Side-chain swaps in a nanobody against a Deinococcus cupin

The target was a quercetin dioxygenase-like cupin family protein from Deinococcus.

Target sequence: MKAVVRNWKDVPAEEPAPGVTRKYVHGEQAMVAQFELGGGSVVLWHEHPHEQISVIVSGRLRFEFGSPDAPDIMEAAAGDTVVIPGGLPHRVTVLEGARVLDVFAPPREDWTLARVEATDAG

Starting nanobody, numbered sequentially along the chain: QLQLVETGGGLVKPGGSLRLSCVVSGFIVSDYAMAWVRQAPGKELEWVSDISPKDKYPYYADSVKGRFTISTDNAKNTLYLQMSSLKPEDTAVYYCARFDSGDYYFASYWGQGTQVTVSS

Here is the predicted structure of the unmutated complex.
């Protein structure tokens, strides 16, 4: 097995929603995704088993955790790191347009399996 | 087939009210996070309001809090946006949107949109 070097400029960009650009690189145990998020964007309440660590490179975001009727609310800006345990429901509001690095462990297989299926169709 | 159809837009004077409706078919409206998203001319999409699945807890953009109310009617399988105290800056095409479980993005499915114009 060999180490590889990847530059974000060479990673294919995906646009899963208007105002959202996503790139990601992963190994077997971890993934790093770079998001560009337009101001006013919202990631609605959701949860996933993957532990998430969000590193805020620029911008300002509001995170809500737990349940909609009694959320723990936190704001994060450039230099802040947000640790989200696996299975913790959360919602994110982009207060100012942001670049965020999200680390997932394990990798988001829902993203990588979709890409593998398209490649293996050949 | 999965459909979302918005209605209720129109021309209204500042201070007026409108109620937008989004009739859905192919799924139960309360089983999913549902949202209203708008796009003003020449602007990017802007989230307006959303309602959580099951618990039906509403959220609002700061610009519309106290003026807009999101709700659902399971009997009619319909999402609503009651808009009051309308301002010219509320002029936009309003879209109804559904978010799938486990999806981090704005919406998996969109309606065709309904135009709201607030002008003297």
């Amino acid at each position: 097995m060999k180490a590889v070097v990847r530059n974000w400029k060479d990673v294919p960009a995906e646009e899963p929603a208007p105002g959202v650009t996503r790139k990601y690189v992963h190994g077997e145990q971890a993934m790093v995704a770079q998001f560009e998020l337009g101001g006013g964007s919202v990631v609605l309440w959701h949860e996933h088993p993957h532990e998430q660590i969000s590193v805020i490179v620029s911008g300002r975001l509001r995170f809500e955790f737990g349940s909609p009727d009694a959320p723990d609310i936190m704001e994060a800006a450039a230099g802040d790191t947000v640790v989200i345990p696996g299975g913790l429901p959360h919602r994110v509001t982009v207060l100012e347009g942001a670049r965020v690095l999200d680390v997932f462990a394990p990798p988001r297989e829902d993203w990588t399996l979709a890409r593998v299926e398209a490649t293996d169709a050949g | 087939q999965l459909q979302l159809v918005e209605t209720g837009g129109g021309l209204v004077k500042p201070g007026g009210s409108l109620r937008l409706s989004c009739v859905v078919s192919g799924f139960i409206v309360s089983d999913y996070a549902m949202a209203w998203v708008r796009q003003a001319p020449g602007k990017e999409l802007e989230w307006v309001s959303d309602i959580s699945p099951k618990d039906k807890y509403p959220y609002y953009a700061d610009s519309v809090k106290g003026r807009f109310t999101i709700s659902t009617d399971n009997a009619k399988n319909t999402l609503y946006l009651q808009m009051s105290s309308l301002k010219p800056e509320d002029t936009a095409v309003y879209y109804c949107a559904r978010f799938d479980s486990g999806d981090y993005y704005f919406a998996s499915y969109w309606g065709q949109g309904t135009q709201v114009t607030v002008s003297s």

All structures and binding effects described here were predicted by computation, and none was measured.

The first design put lysine in place of Tyr57, a binder CDR2 residue that lay against target Pro68 and Asp69. The modelled interface was essentially unchanged, and the starting nanobody remained the reference, the best design so far. Lysine kept the Pro68 contact and formed a salt bridge with Asp69, apparently an even trade for the ring.

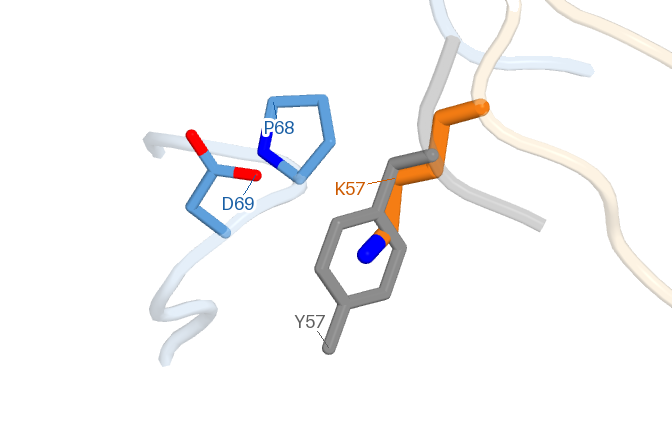
Lysine in place of Tyr57 near target Pro68 and Asp69, with the old side chain gray, the new one orange and target residues blue. The close-ups each come from a single predicted structure, whose polar contacts are dashed; the text follows the consensus of the predictions, so the two can differ.

Glutamine was tried in place of CDR2 Asp50, which touched target Leu44 and formed a salt bridge with Arg91. The modelled interface deteriorated, and the swap was dropped. The binder could not be placed reliably, possibly because a neutral, longer side chain paired poorly with the arginine.

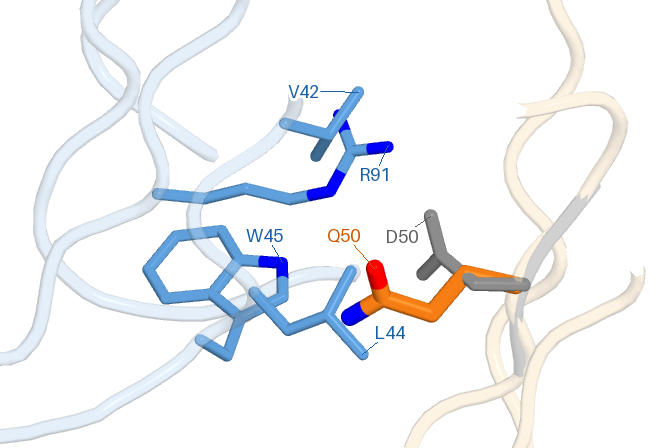
Glutamine in place of Asp50, overlaid on the reference pose with target Val42, Leu44, Trp45 and Arg91.

The next design had tyrosine in place of CDR2 Ser52, which only grazed target Pro68. The modelled interface improved, making this design the reference. Tyrosine rested against target Trp45, suggesting that it reached a surface serine could not. Elsewhere, binder Tyr104 gained a main-chain hydrogen bond with target Leu44, and binder Phe106 met target Val20.

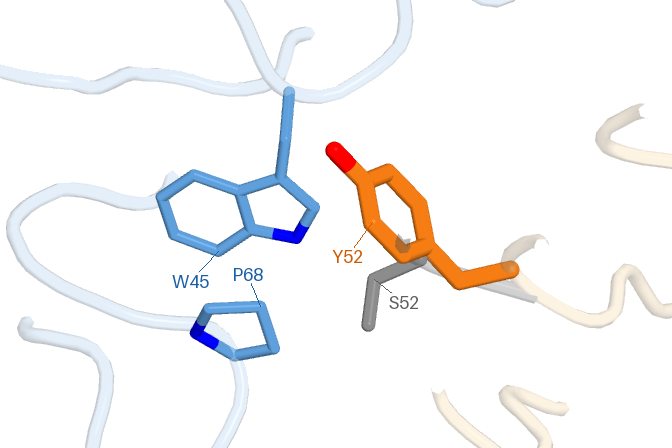
Tyrosine in place of Ser52, with target Trp45 and Pro68.

Proline went in place of CDR3 Tyr104, whose backbone was now bonded to that of target Leu44. The modelled interface deteriorated, so tyrosine stayed. Proline touched target Trp111 but lacked the bond, and binder Tyr105 moved its packing from target Val43 to Leu44. Proline's rigid backbone may have distorted the loop.

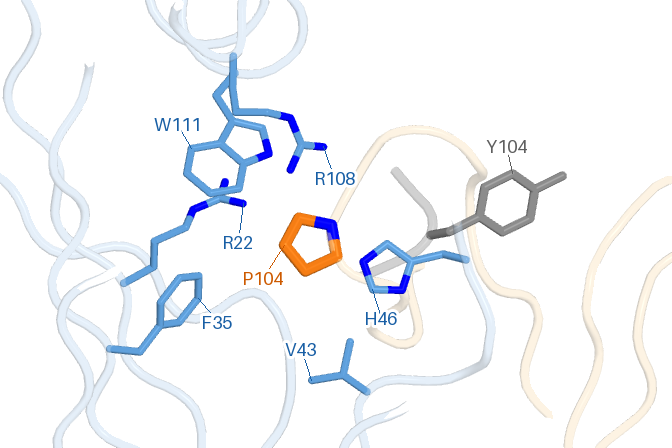
Proline in place of Tyr104, with the earlier binder overlaid on the new pose near target Val43, His46 and Trp111.

Another design carried asparagine in place of CDR3 Tyr105, which contacted target Val43, His46 and Arg108 and hydrogen-bonded to Arg108 and the Val43 backbone. The modelled interface deteriorated, and the reference stood. Asparagine merely brushed the target, binder Tyr104 lost its backbone bond, and binder Phe106 left target Val20 and Phe35. The tyrosine probably helped seat its neighbours.

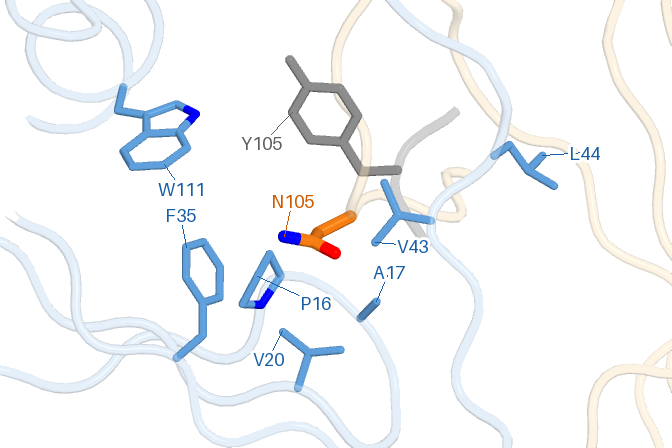
Asparagine in place of Tyr105, with target Pro16, Ala17, Phe35 and Val43.

Methionine was introduced in place of CDR3 Ala107, which had only marginal contact with target Ala17 and Pro18. With this swap the modelled interface improved, and it joined Tyr52 in the reference. Methionine lay against target Val42, so its longer, flexible side chain likely covered more of that nonpolar strand surface.

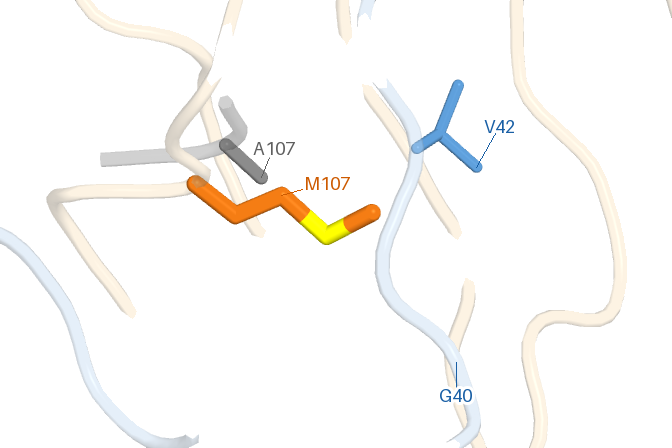
Methionine in place of Ala107, with target Gly40 and Val42.

Next came glutamate in place of CDR3 Ser101, which had no consistent contact with the target. The modelled interface improved greatly, and the swap was carried into the reference. Glutamate found no lasting partner either, and the only addition brought binder Asp103 near target Asp110, a normally unfavorable pairing of like charges. The contacts did not explain the gain.

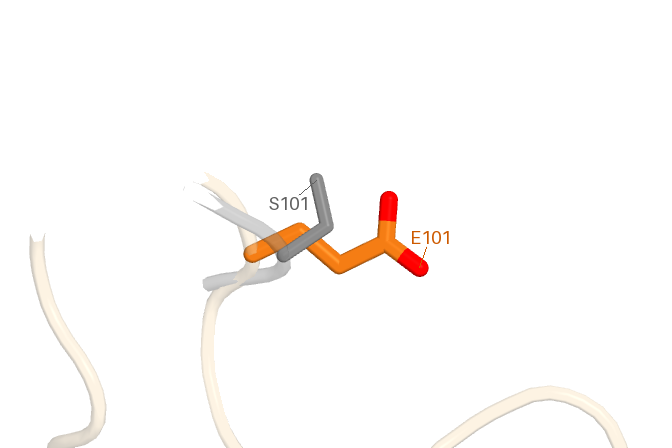
Glutamate in place of Ser101, with no target residue close enough to draw.

Proline in place of Tyr104 was then tested in this reference, where the tyrosine lay against target Pro16 and Arg22 and hydrogen-bonded to the latter. The modelled interface deteriorated, and the swap was discarded. Proline touched target Val43 instead, while binder Asp103 gained a salt bridge with target Arg108. In both settings, losing the aromatic ring or constraining the backbone could have been responsible.

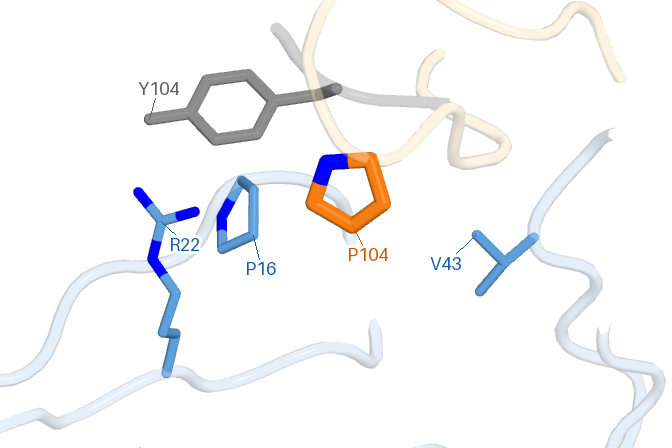
Proline in place of Tyr104, with target Pro16, Arg22 and Val43.

The following design put glycine in place of CDR3 Phe99, whose ring covered target Val42 and Leu44. The modelled interface deteriorated sharply, and phenylalanine was retained. Glycine scarcely reached Leu44, and the binder shifted. Its framework residues Glu44 and Leu45 lost their contacts with target Glu96, Gly97 and Gly40, while new ones appeared, including binder Leu45 with target Pro18. Removing the ring probably took away a hydrophobic support for the pose.

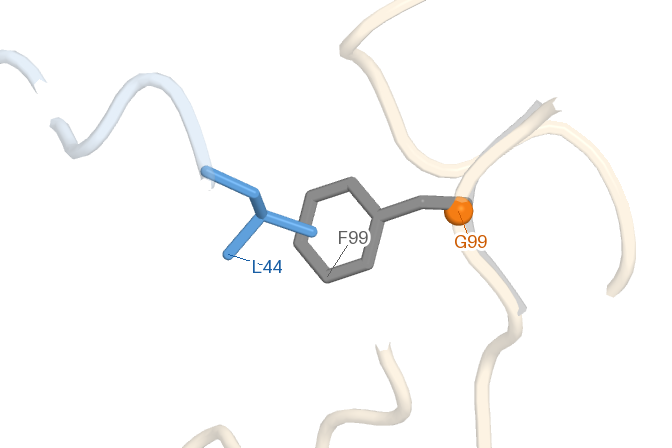
Glycine in place of Phe99, with the earlier binder overlaid on the new pose near target Leu44.

Leucine in place of Phe99 set an aliphatic side chain where the ring had met target Val42 and Leu44. The modelled interface deteriorated severely, leaving the reference as it was. No dependable pose emerged. Hydrophobicity alone seemed insufficient, and the size or flatness of the ring may have mattered.

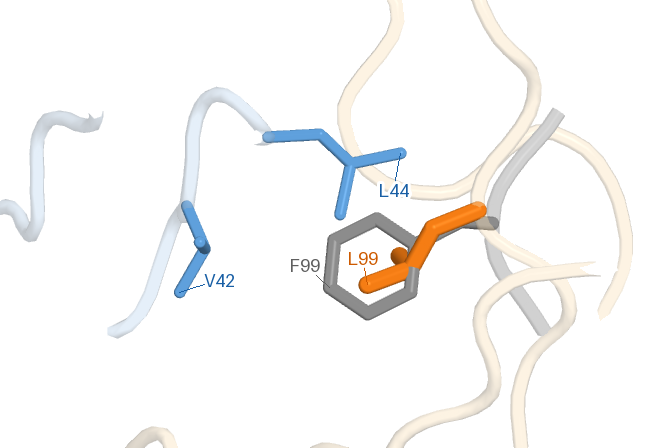
Leucine in place of Phe99, with target Val42 and Leu44.

Methionine was tried in place of Tyr52, which now rested on target Leu44 and Trp45 and hydrogen-bonded to Arg91 and the Trp45 backbone. The modelled interface deteriorated, and the swap was not kept. Methionine preserved only the Leu44 contact, and binder Glu44 no longer lay against target Glu96. Both the ring and the hydroxyl of tyrosine probably contributed.

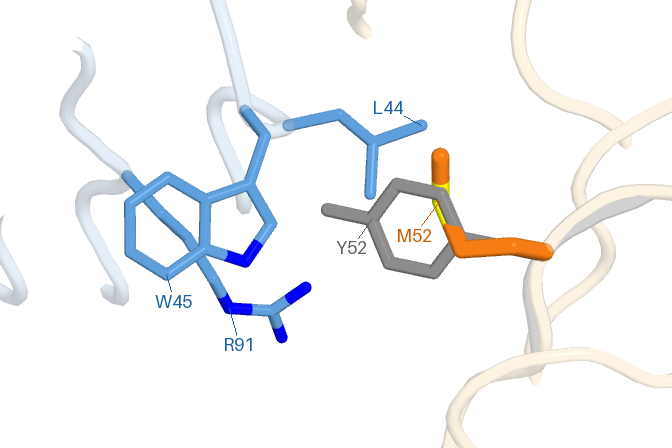
Methionine in place of Tyr52, with target Leu44, Trp45 and Arg91.

Another design had methionine in place of Tyr105, which in this reference touched target His46 and shared a backbone hydrogen bond with target Leu44. The modelled interface deteriorated markedly, so the reference held. Methionine lay against Leu44 but made neither original interaction, suggesting that the ring helped position the binder's backbone.

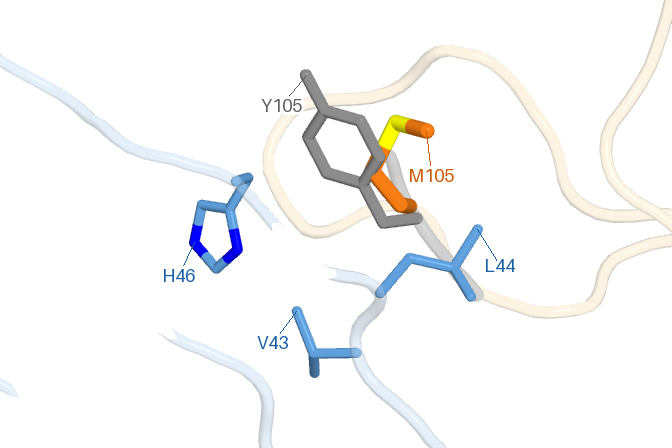
Methionine in place of Tyr105, with target Val43, Leu44 and His46.

Arginine went in place of Tyr57, which at this stage contacted target Pro68. The modelled interface stayed about the same, and the reference was kept. Like lysine, arginine maintained that contact and paired with target Asp69. A salt bridge on this loop may have added little because water competes for charged groups.

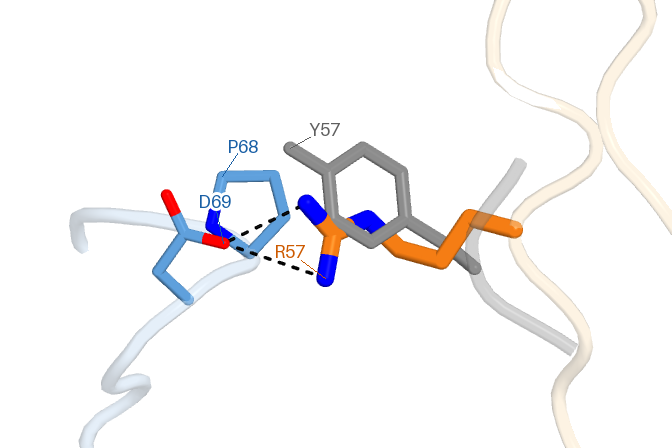
Arginine in place of Tyr57, with target Pro68 and Asp69.

Tryptophan in place of Tyr52 changed the ring that engaged target Leu44, Trp45 and Arg91. Here the modelled interface deteriorated greatly, and tyrosine stayed. The binder's position became uncertain. Tryptophan is bulkier and lacks the hydroxyl, so it may have matched neither the space nor the hydrogen-bonding partners.

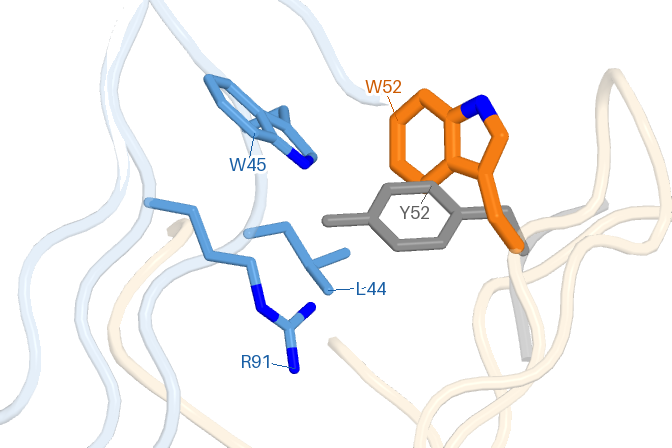
Tryptophan in place of Tyr52, overlaid on the reference pose with target Leu44, Trp45 and Arg91.

Glutamate was put in place of Asp50, the salt-bridge partner of target Arg91. The modelled interface deteriorated sharply, and the swap was rejected. As with glutamine, no reliable pose was found. Since the charge was preserved, the extra methylene was the likely problem.

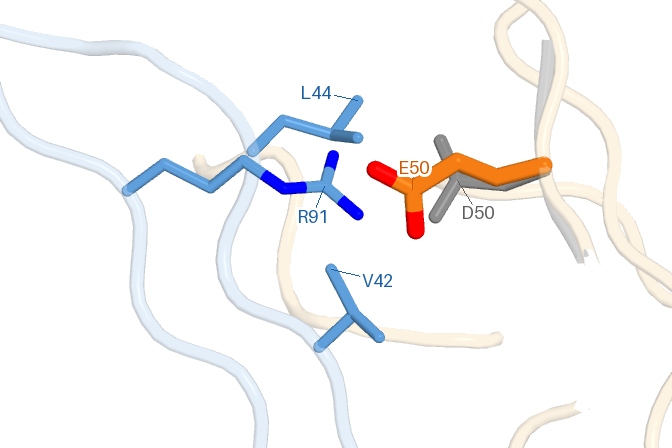
Glutamate in place of Asp50, overlaid on the reference pose with target Val42, Leu44 and Arg91.

The next design carried valine in place of CDR3 Ser108, which skimmed target Pro16, Ala17 and Pro18. The modelled interface showed little change, and serine remained. Valine made the same glancing contacts, suggesting that this position was too peripheral for a small nonpolar group to matter.

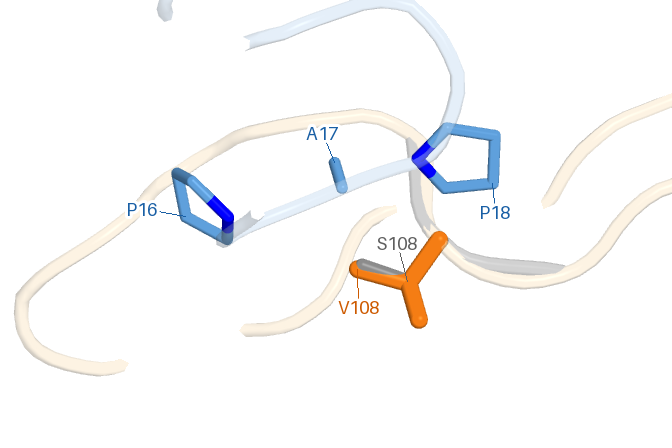
Valine in place of Ser108, with target Pro16, Ala17 and Pro18.

Asparagine in place of Tyr105 was tested in the current reference, where tyrosine engaged target His46 and the Leu44 backbone. The modelled interface deteriorated severely, and the swap was dropped. Asparagine only grazed target Glu15 and Pro16. The binder shifted, losing its framework contacts with target Gly40, Glu96 and Gly97 and bringing its Leu45 and Met107 against target Pro18. Tyr105 thus appeared to help orient the whole nanobody.

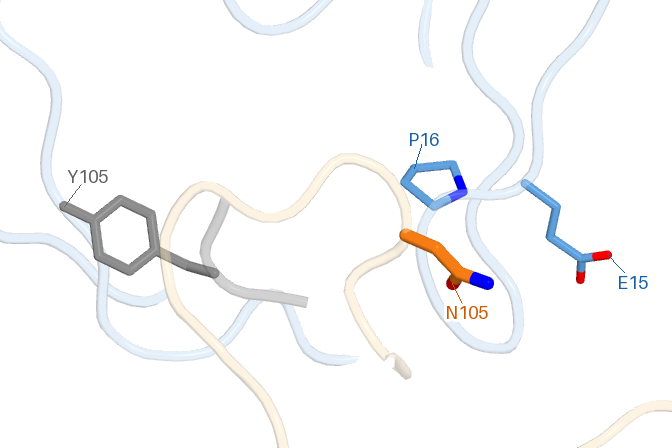
Asparagine in place of Tyr105, with the earlier binder overlaid on the new pose near target Glu15 and Pro16.

Arginine in place of Tyr105 put a long, charged side chain at the position that met target Leu44 and His46. The modelled interface deteriorated greatly, and the reference stood. Arginine lay against target Pro16 in a shifted pose that lost the same framework contacts. Length and polarity apparently could not replace the aromatic ring.

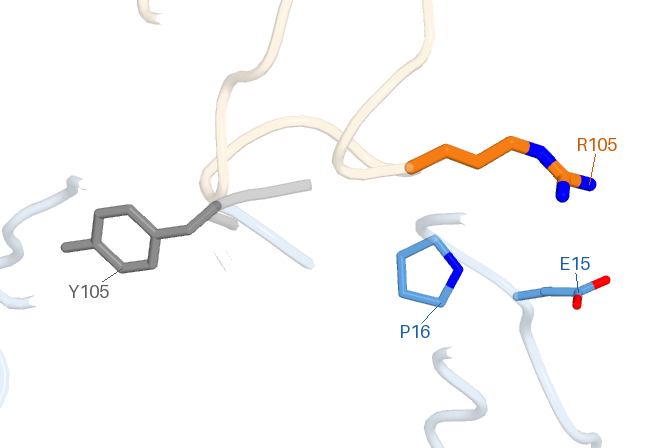
Arginine in place of Tyr105, with the earlier binder overlaid on the new pose near target Glu15 and Pro16.

The best design overall had tyrosine in place of Ser52, glutamate in place of Ser101 and methionine in place of Ala107. Its modelled interface was greatly improved over the start and was predicted with confidence.

Final sequence: QLQLVETGGGLVKPGGSLRLSCVVSGFIVSDYAMAWVRQAPGKELEWVSDIYPKDKYPYYADSVKGRFTISTDNAKNTLYLQMSSLKPEDTAVYYCARFDEGDYYFMSYWGQGTQVTVSS

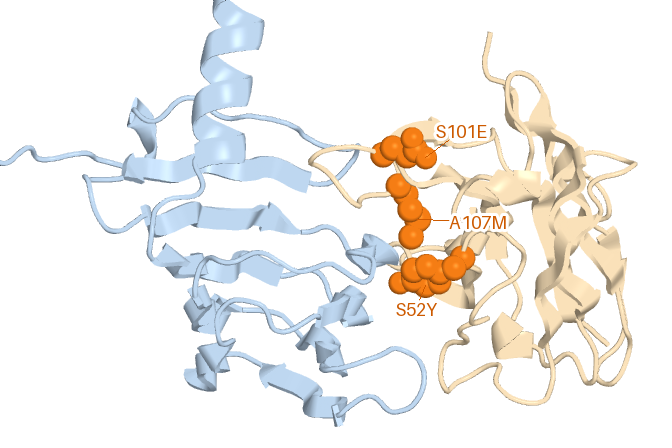
The final complex, with the target pale blue, the binder pale orange and side chains that differ from the start as orange spheres.

The predictions favored a binder that covered the target from Val42 to His46 and engaged nearby Arg91. In CDR2, this meant a short acidic side chain at position 50 for Arg91, and tyrosine at 52 for both packing and hydrogen bonding around target Trp45. In CDR3, it meant phenylalanine at 99 and methionine at 107 over the nonpolar surface around target Val42, with tyrosines at 104 and 105. Glutamate at 101 was strongly favored for reasons that remained unclear. Binder Tyr59, Phe106 and the framework residues Glu44, Leu45 and Trp47 also formed part of the interface, but were never varied.

The predictions disfavored longer side chains at binder position 50, methionine or tryptophan at 52, proline at 104, and every nonaromatic replacement tried at 99 and 105. A positive charge at 57 or valine at 108 was tolerated but brought no predicted gain.